# Side-chain requirements of a nanobody against a UPF0102 protein

A tryptophan on a β-strand is the most distinctive residue at the site examined here, on UPF0102 protein A3B32_00620 from Candidatus Uhrbacteria. The binder is a nanobody.

Target sequence: MMTIGQRGERIAARYLMQQGYRVLVRGWHGGGCEIDLIALDGDEVVFVEVKTRRNIAMGFPEQAVGTAKLRHIERGAQAWLLAHDPKTRWRVDVVSILYRDGTPHLTHFRGIGYA

Starting nanobody: QVQLVESGGGLVRPGGSLRLSCAASGSTFSDLVMGWYRQAPGKQRELVARIFTTGPAAYADSVKGRFTISRDNAKNAVYLQMNSLKPEDTAVYYCNAQSMFSGGREYWGQGTQVTVSS

In silico complex, binder last:
Amino acid sequence: MMTIGQRGERIAARYLMQQGYRVLVRGWHGGGCEIDLIALDGDEVVFVEVKTRRNIAMGFPEQAVGTAKLRHIERGAQAWLLAHDPKTRWRVDVVSILYRDGTPHLTHFRGIGYA
Amino acid sequence: QVQLVESGGGLVRPGGSLRLSCAASGSTFSDLVMGWYRQAPGKQRELVARIFTTGPAAYADSVKGRFTISRDNAKNAVYLQMNSLKPEDTAVYYCNAQSMFSGGREYWGQGTQVTVSS
Repeated sequence: MMTIGQRGERIAARYLMQQGYRVLVRGWHGGGCEIDLIALDGDEVVFVEVKTRRNIAMGFPEQAVGTAKLRHIERGAQAWLLAHDPKTRWRVDVVSILYRDGTPHLTHFRGIGYA
Repeated sequence: QVQLVESGGGLVRPGGSLRLSCAASGSTFSDLVMGWYRQAPGKQRELVARIFTTGPAAYADSVKGRFTISRDNAKNAVYLQMNSLKPEDTAVYYCNAQSMFSGGREYWGQGTQVTVSS
């Protein structure tokens, strides 16, 4: 049985493949960190954080990735790059999935940052 | 935004050494993945060396064992020690920074010329 988060990650992976990405890893652990998805967008490695929400009443701004979470993702990303392709270009994306009446609605935030 | 200023380039004979420096400003240096790229006439810009925020480094195969990248977070500087220089190392060398917090945005210096000639 998949959790709501695991279903969200599956949906995000399918979306990325439909957009022409090549999904390399789902649920990667390294450097003391966890990365939800790792994919290729052409020759660029994309580290993807998947955020899943059940309703609008929970609000959208609190689902934004904060500085501490970005540093966590960065450590995991650097660990992956060092192990696999330390010379390639990379970025961090967020895929947000909102379930509305059991139907997933997806928003893709490319190249996130706090500035 | 990040500003990068390179120095240390020049003319050197084959087998010689140079040390390139890059001073960074305008952002928290310890959050930057730093690197050196080079571009020879008529060729594409290529990665020479990259140093991650936590210290590990990666090198192009053509420079492994001859070049060493290092960083000094206290001085907001990155260095490239180039030993056993060869004529094929002749290029403009560019300092590069990439910030996780700007969506992976890259910042570039103006470049410093390195010429290896007998």

All structures are computed, and the effect of each change is inferred from prediction, not measurement. Numbering is sequential along each chain and follows no antibody scheme. Each candidate changes the nanobody and is compared with the template, the best design so far. The first template is the starting sequence, which has no reliable pose on the target.

## Candidate 1

Following Phe52 to Lys and Thr53 to Leu in CDR2, affinity is predicted to decrease. An aromatic ring gives way to a charge and a hydroxyl to a hydrocarbon, but neither design docks convincingly, so contacts offer no explanation.

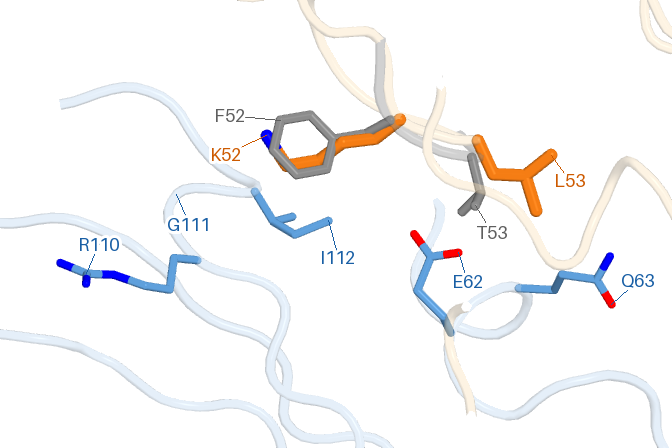
Phe52 to Lys and Thr53 to Leu (old side chains gray, new orange), with the old binder overlaid on the new pose and target Glu62, Gln63 and Arg110 in blue. Dashes in these pictures mark polar contacts in a single prediction; the text goes by what most predictions agree on, which may be fewer bonds.

## Candidate 2

With Asp31 to Gln in CDR1 and Phe52 to His in CDR2, binding would probably be compromised. The pose remains uncertain. Both candidates so far replace Phe52 with something more polar, although never in isolation.

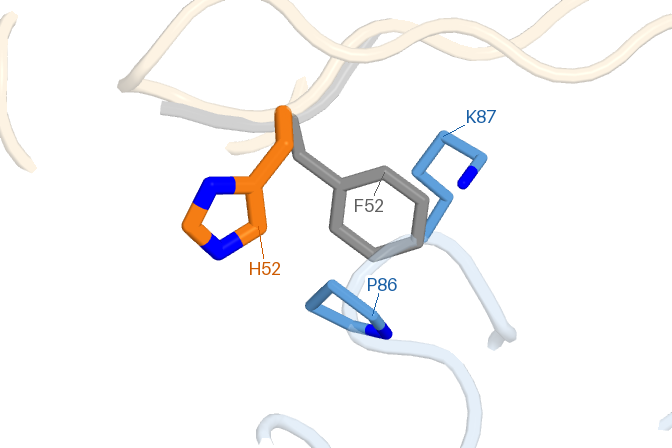
Phe52 to His with target Pro86 and Lys87, the old binder overlaid on the new pose.

## Candidate 3

Introducing Val33 to Met in CDR1 and Pro56 to Val in CDR2 is expected to leave binding about the same. These nonpolar exchanges establish no definite pose, and the template stands.

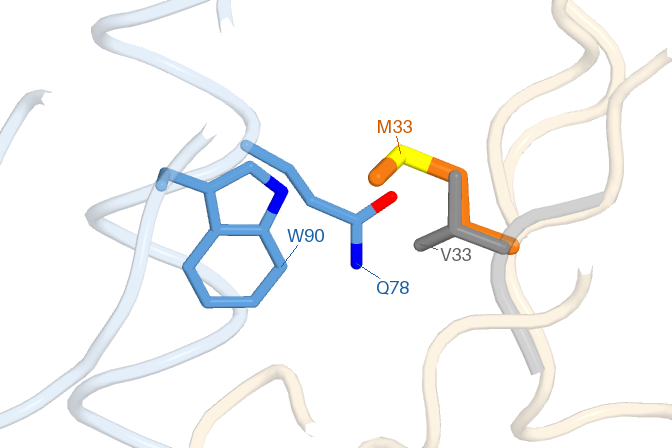
Val33 to Met with target Gln78 and Trp90.

## Candidate 4

Arg50 to Asp in CDR2 probably impairs binding. It shortens the side chain and reverses its charge, but no trustworthy pose shows which matters.

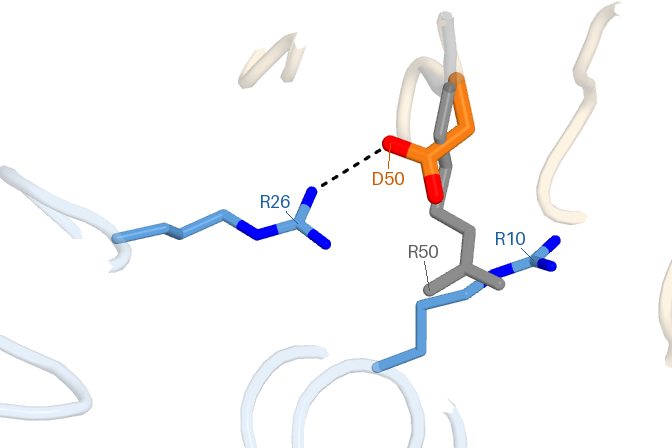
Arg50 to Asp with target Arg10 and Arg26, the old binder overlaid on the new pose.

## Candidate 5

For Phe101 to Trp in CDR3, the predicted effect is negligible. The larger ring leaves the placement unresolved and is not retained.

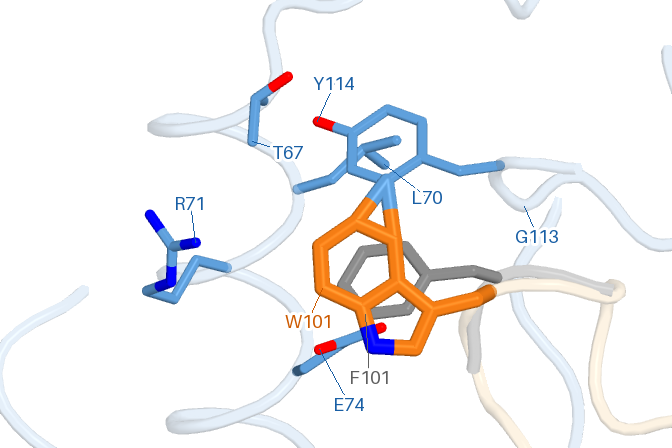
Phe101 to Trp with target Thr67, Leu70, Arg71 and Tyr114.

## Candidate 6

After Asp31 to Leu in CDR1 and Met100 to Phe in CDR3, predicted affinity increases greatly. A well-defined pose emerges, with Phe100 lying against Glu74, Ala77 and Gln78 of a target helix and Trp90 and Val92 of a strand. Leu31 only grazes target Arg71 and Glu74. A rigid ring plausibly fits between helix and strand better than flexible methionine, although the changes are not tested separately. Both enter the template.

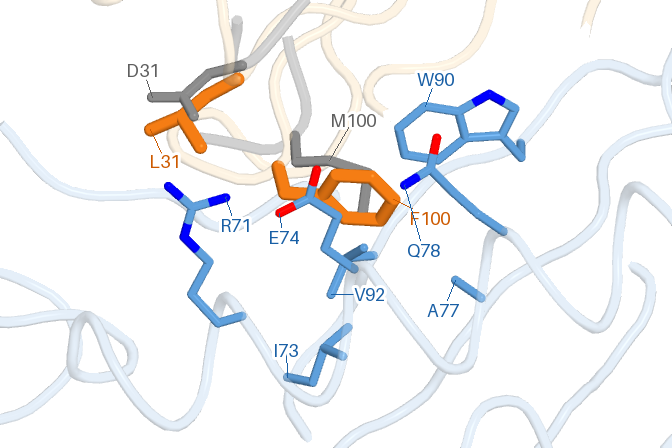
Met100 to Phe and Asp31 to Leu with target Arg71, Glu74, Gln78, Trp90 and Val92.

## Candidate 7

If Gly104 in CDR3 were changed to Arg, binding would probably be weakened. The glycine only brushes target Trp90. The arginine forms a salt bridge with target Glu44 but approaches the like charges of Arg89, Arg91 and Arg110. Binder Leu31, Arg50 and Phe101 gain contacts, while Gly103 loses its backbone hydrogen bond to target Val92. A displaced loop, perhaps aggravated by repulsion, may outweigh the gains.

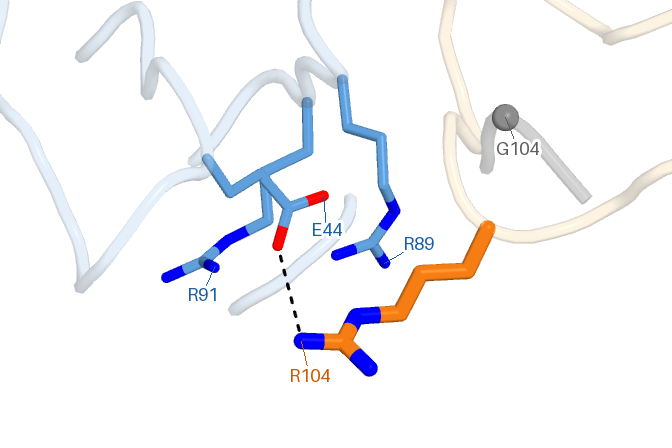
Gly104 to Arg with target Glu44, Arg89 and Arg91, the old binder overlaid on the new pose.

## Candidate 8

Introducing Phe100 to Met and Ser102 to Arg in CDR3 is expected to lower binding sharply. No credible pose survives. Removing the ring from beside target Trp90 is a likely cause, but arginine may also fit poorly where serine skims target Gly111, Ile112 and Gly113.

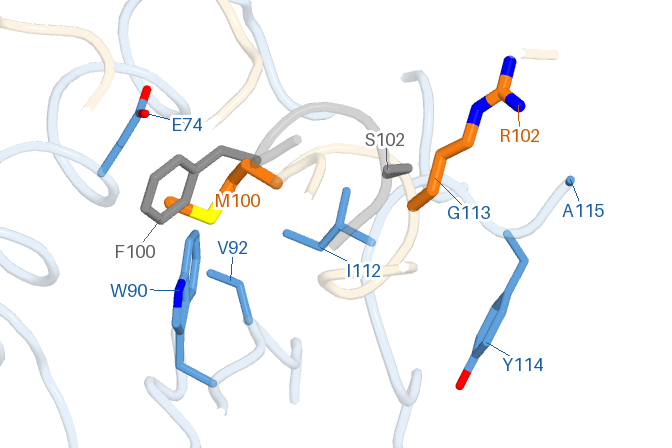
Phe100 to Met and Ser102 to Arg with target Glu74, Trp90, Val92 and Ile112.

## Candidate 9

Tyr59 to Trp in CDR2, together with Phe100 to Tyr in CDR3, probably impairs binding severely. In the template, the Tyr59 backbone hydrogen-bonds to target Lys87; here the whole pose becomes uncertain. An added hydroxyl might be hard to accommodate near target Ala77 and Val92, but the bulkier Trp59 could equally be responsible.

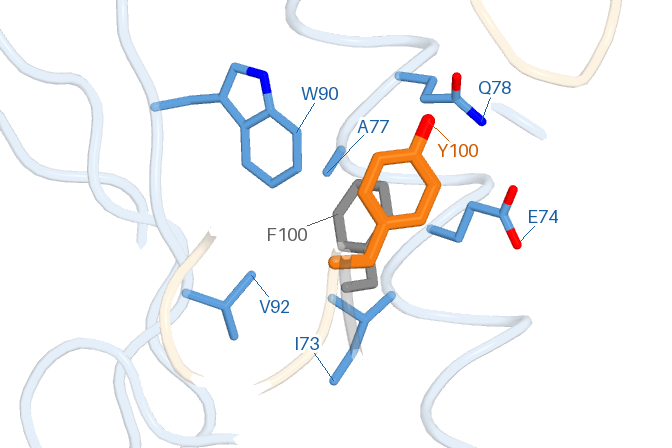
Phe100 to Tyr, overlaid on the template's pose, with target Ala77, Trp90 and Val92.

## Candidate 10

For Leu31 to Val in CDR1 and Gly104 to Asp in CDR3, the prediction is unfavorable. Docking is no longer reliable, although both original residues touch the target only lightly. Since a negative charge at 104 accompanies a loss, as a positive one does, charge alone seems an insufficient explanation.

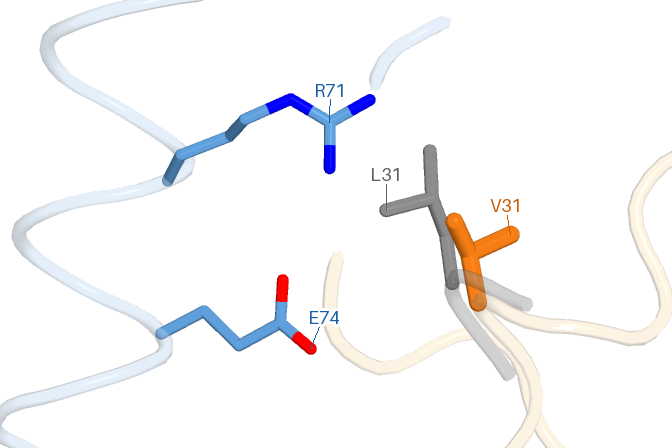
Leu31 to Val with target Arg71 and Glu74.

## Candidate 11

Following Tyr59 to Gly in CDR2 and Gly103 to Ser in CDR3, predicted affinity decreases steeply. In the template these positions hydrogen-bond through their backbones, Tyr59 to target Lys87 and Gly103 to target Val92 and Ile112. The candidate has no settled pose. Either change could alter local backbone geometry, and their effects cannot be separated.

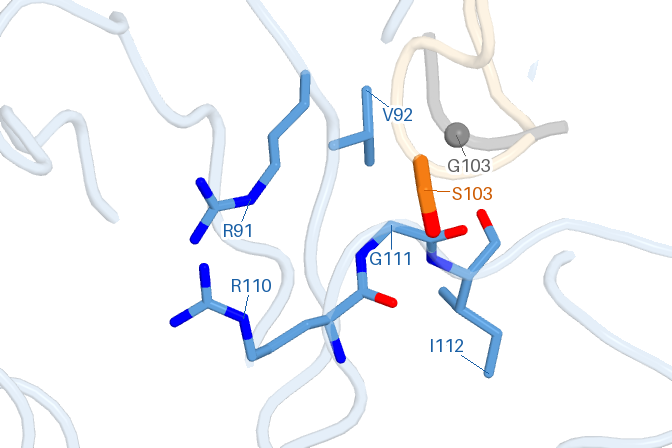
Gly103 to Ser, overlaid on the template's pose, with target Val92 and Ile112.

## Candidate 12

If Gly103 in CDR3 were changed to Tyr, binding would probably be much improved. The backbone hydrogen bond to target Val92 persists, and the new ring rests against target Val65, Leu70, Val92, Val94, Gly111 and Ile112. Covering this hydrophobic patch, which glycine cannot fill, apparently outweighs the backbone bonds lost between position 103 and target Ile112 and between Phe101 and target Tyr114. Tyr103 joins the template.

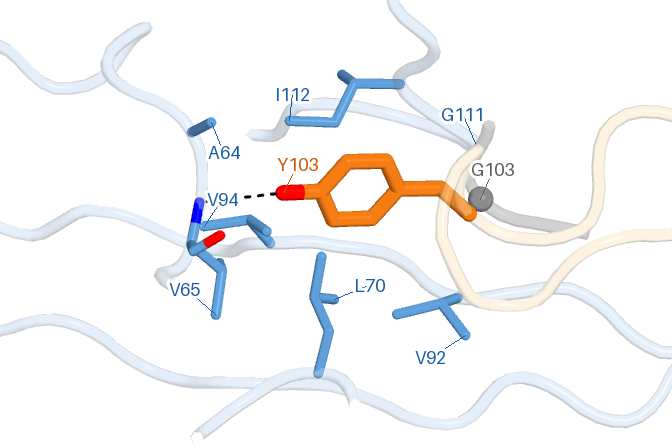
Gly103 to Tyr with target Val65, Leu70, Val92, Val94 and Ile112.

## Candidate 13

Introducing Leu31 to Asp in CDR1 and Pro56 to Phe in CDR2 is expected to raise binding. Leu31 by now has no persistent contact, whereas the restored aspartate forms a salt bridge with target Arg71, despite lying near target Glu74. Phe56 meets target Leu82, as proline did. Binder Arg105 gains packing against target Ile112, and Tyr103 loses it with target Val94. Either the charge pair or the larger nonpolar surface could account for the gain, and both changes are carried forward.

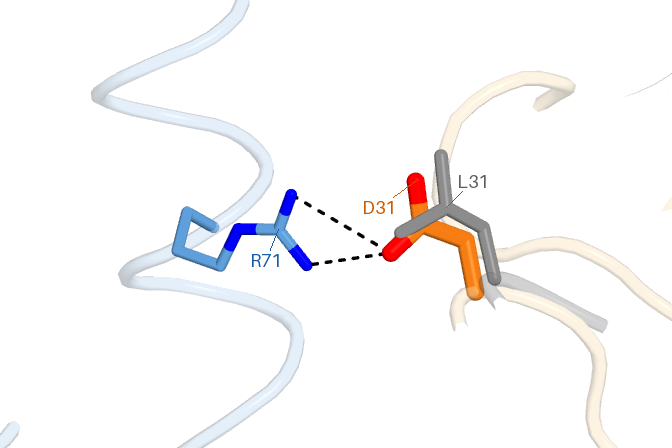
Leu31 to Asp with target Arg71.

## Candidate 14

Tyr59 to His in CDR2, combined with Gly104 to Asn in CDR3, probably weakens binding greatly. The template's backbone bond from Tyr59 to target Lys87 and the light contact of Gly104 with target Trp90 and Arg91 give way to an indeterminate pose. Both positions feature in earlier losses, so neither can be singled out.

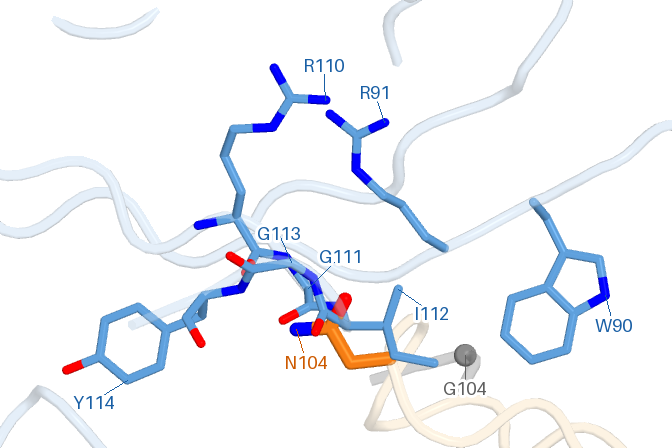
Gly104 to Asn, overlaid on the template's pose, with target Trp90, Arg91 and Ile112.

## Candidate 15

For Phe56 to His in CDR2 and Gly104 to Arg in CDR3, the prediction is strongly unfavorable. His56 still lies against target Leu82, but Arg104 finds no lasting partner. Binder Tyr59 and Gln98 lose hydrogen bonds to target Lys87 and the Trp90 backbone, respectively, and Tyr103 leaves target Leu70. These scattered losses suggest a general loosening of the interface.

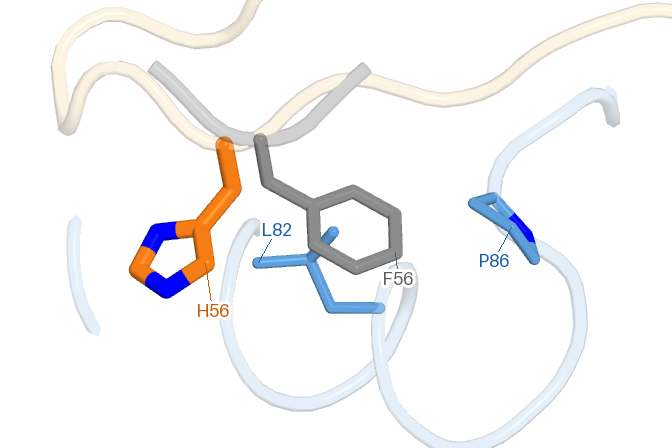
Phe56 to His with target Leu82 and Pro86.

## Candidate 16

After Ser99 to Gly in CDR3, predicted affinity decreases sharply. Both residues make only marginal contact with target Trp90, so contacts do not explain the loss. Glycine may make the loop too flexible next to Phe100.

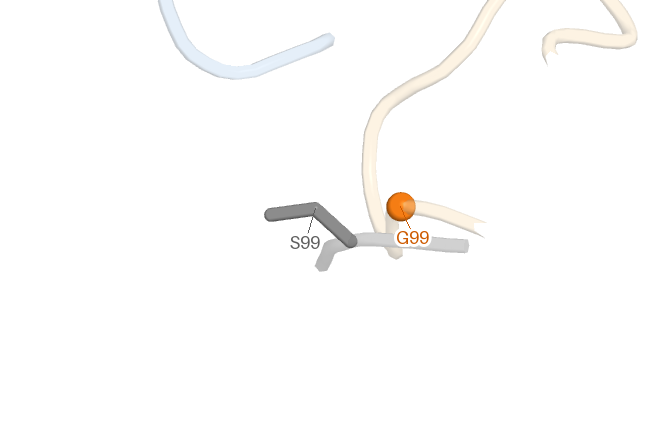
Ser99 to Gly, with no target residue close enough to be drawn.

## Candidate 17

If Gly104 in CDR3 were changed to Trp, binding would probably be severely compromised. The slight contact with target Trp90 and Arg91 is replaced by an unresolved pose. Every candidate with Arg, Asp, Asn or Trp here fares worse, suggesting that the loop needs glycine's small size or backbone freedom.

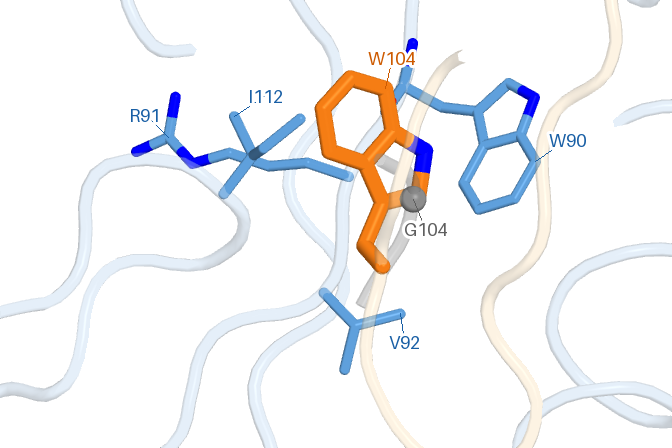
Gly104 to Trp, overlaid on the template's pose, with target Trp90, Arg91 and Val92.

## What the predictions favor

Candidate 13 is the best design overall. It differs from the start by Pro56 to Phe, Met100 to Phe and Gly103 to Tyr, and has a confidently modelled interface with far better predicted binding.

Final nanobody: QVQLVESGGGLVRPGGSLRLSCAASGSTFSDLVMGWYRQAPGKQRELVARIFTTGFAAYADSVKGRFTISRDNAKNAVYLQMNSLKPEDTAVYYCNAQSFFSYGREYWGQGTQVTVSS

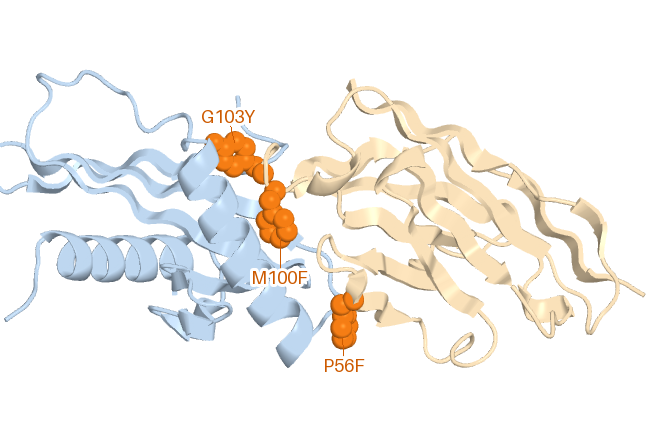
The final complex, with the target pale blue, the binder pale orange and side chains differing from the start as orange spheres.

The predictions favor aromatic side chains in CDR3. Phe100 sits between the target's helix and Trp90, and Phe101 lies against target Thr67, Leu70 and Arg71. Tyr103, the clearest isolated gain, covers the patch around target Val65, Leu70 and Val92 and hydrogen-bonds to the Val65 and Val92 backbones. Binder Val33 and Gln98 also engage target Trp90.

In CDR2, nonpolar rings at 52 and 56 cover target Leu82, while Thr53 hydrogen-bonds to target Glu74 and Gln78, and Arg50 to the target backbone at Pro86 and Thr88. Acidic binder residues, Asp31 and framework Asp61, pair with target Arg71 and Lys87, respectively.

The changes to avoid are any replacement of Gly104, glycine at 99 and an acid at 50. Replacing Phe52, Tyr59 or Phe100 is also disfavored, though that evidence comes only from paired changes.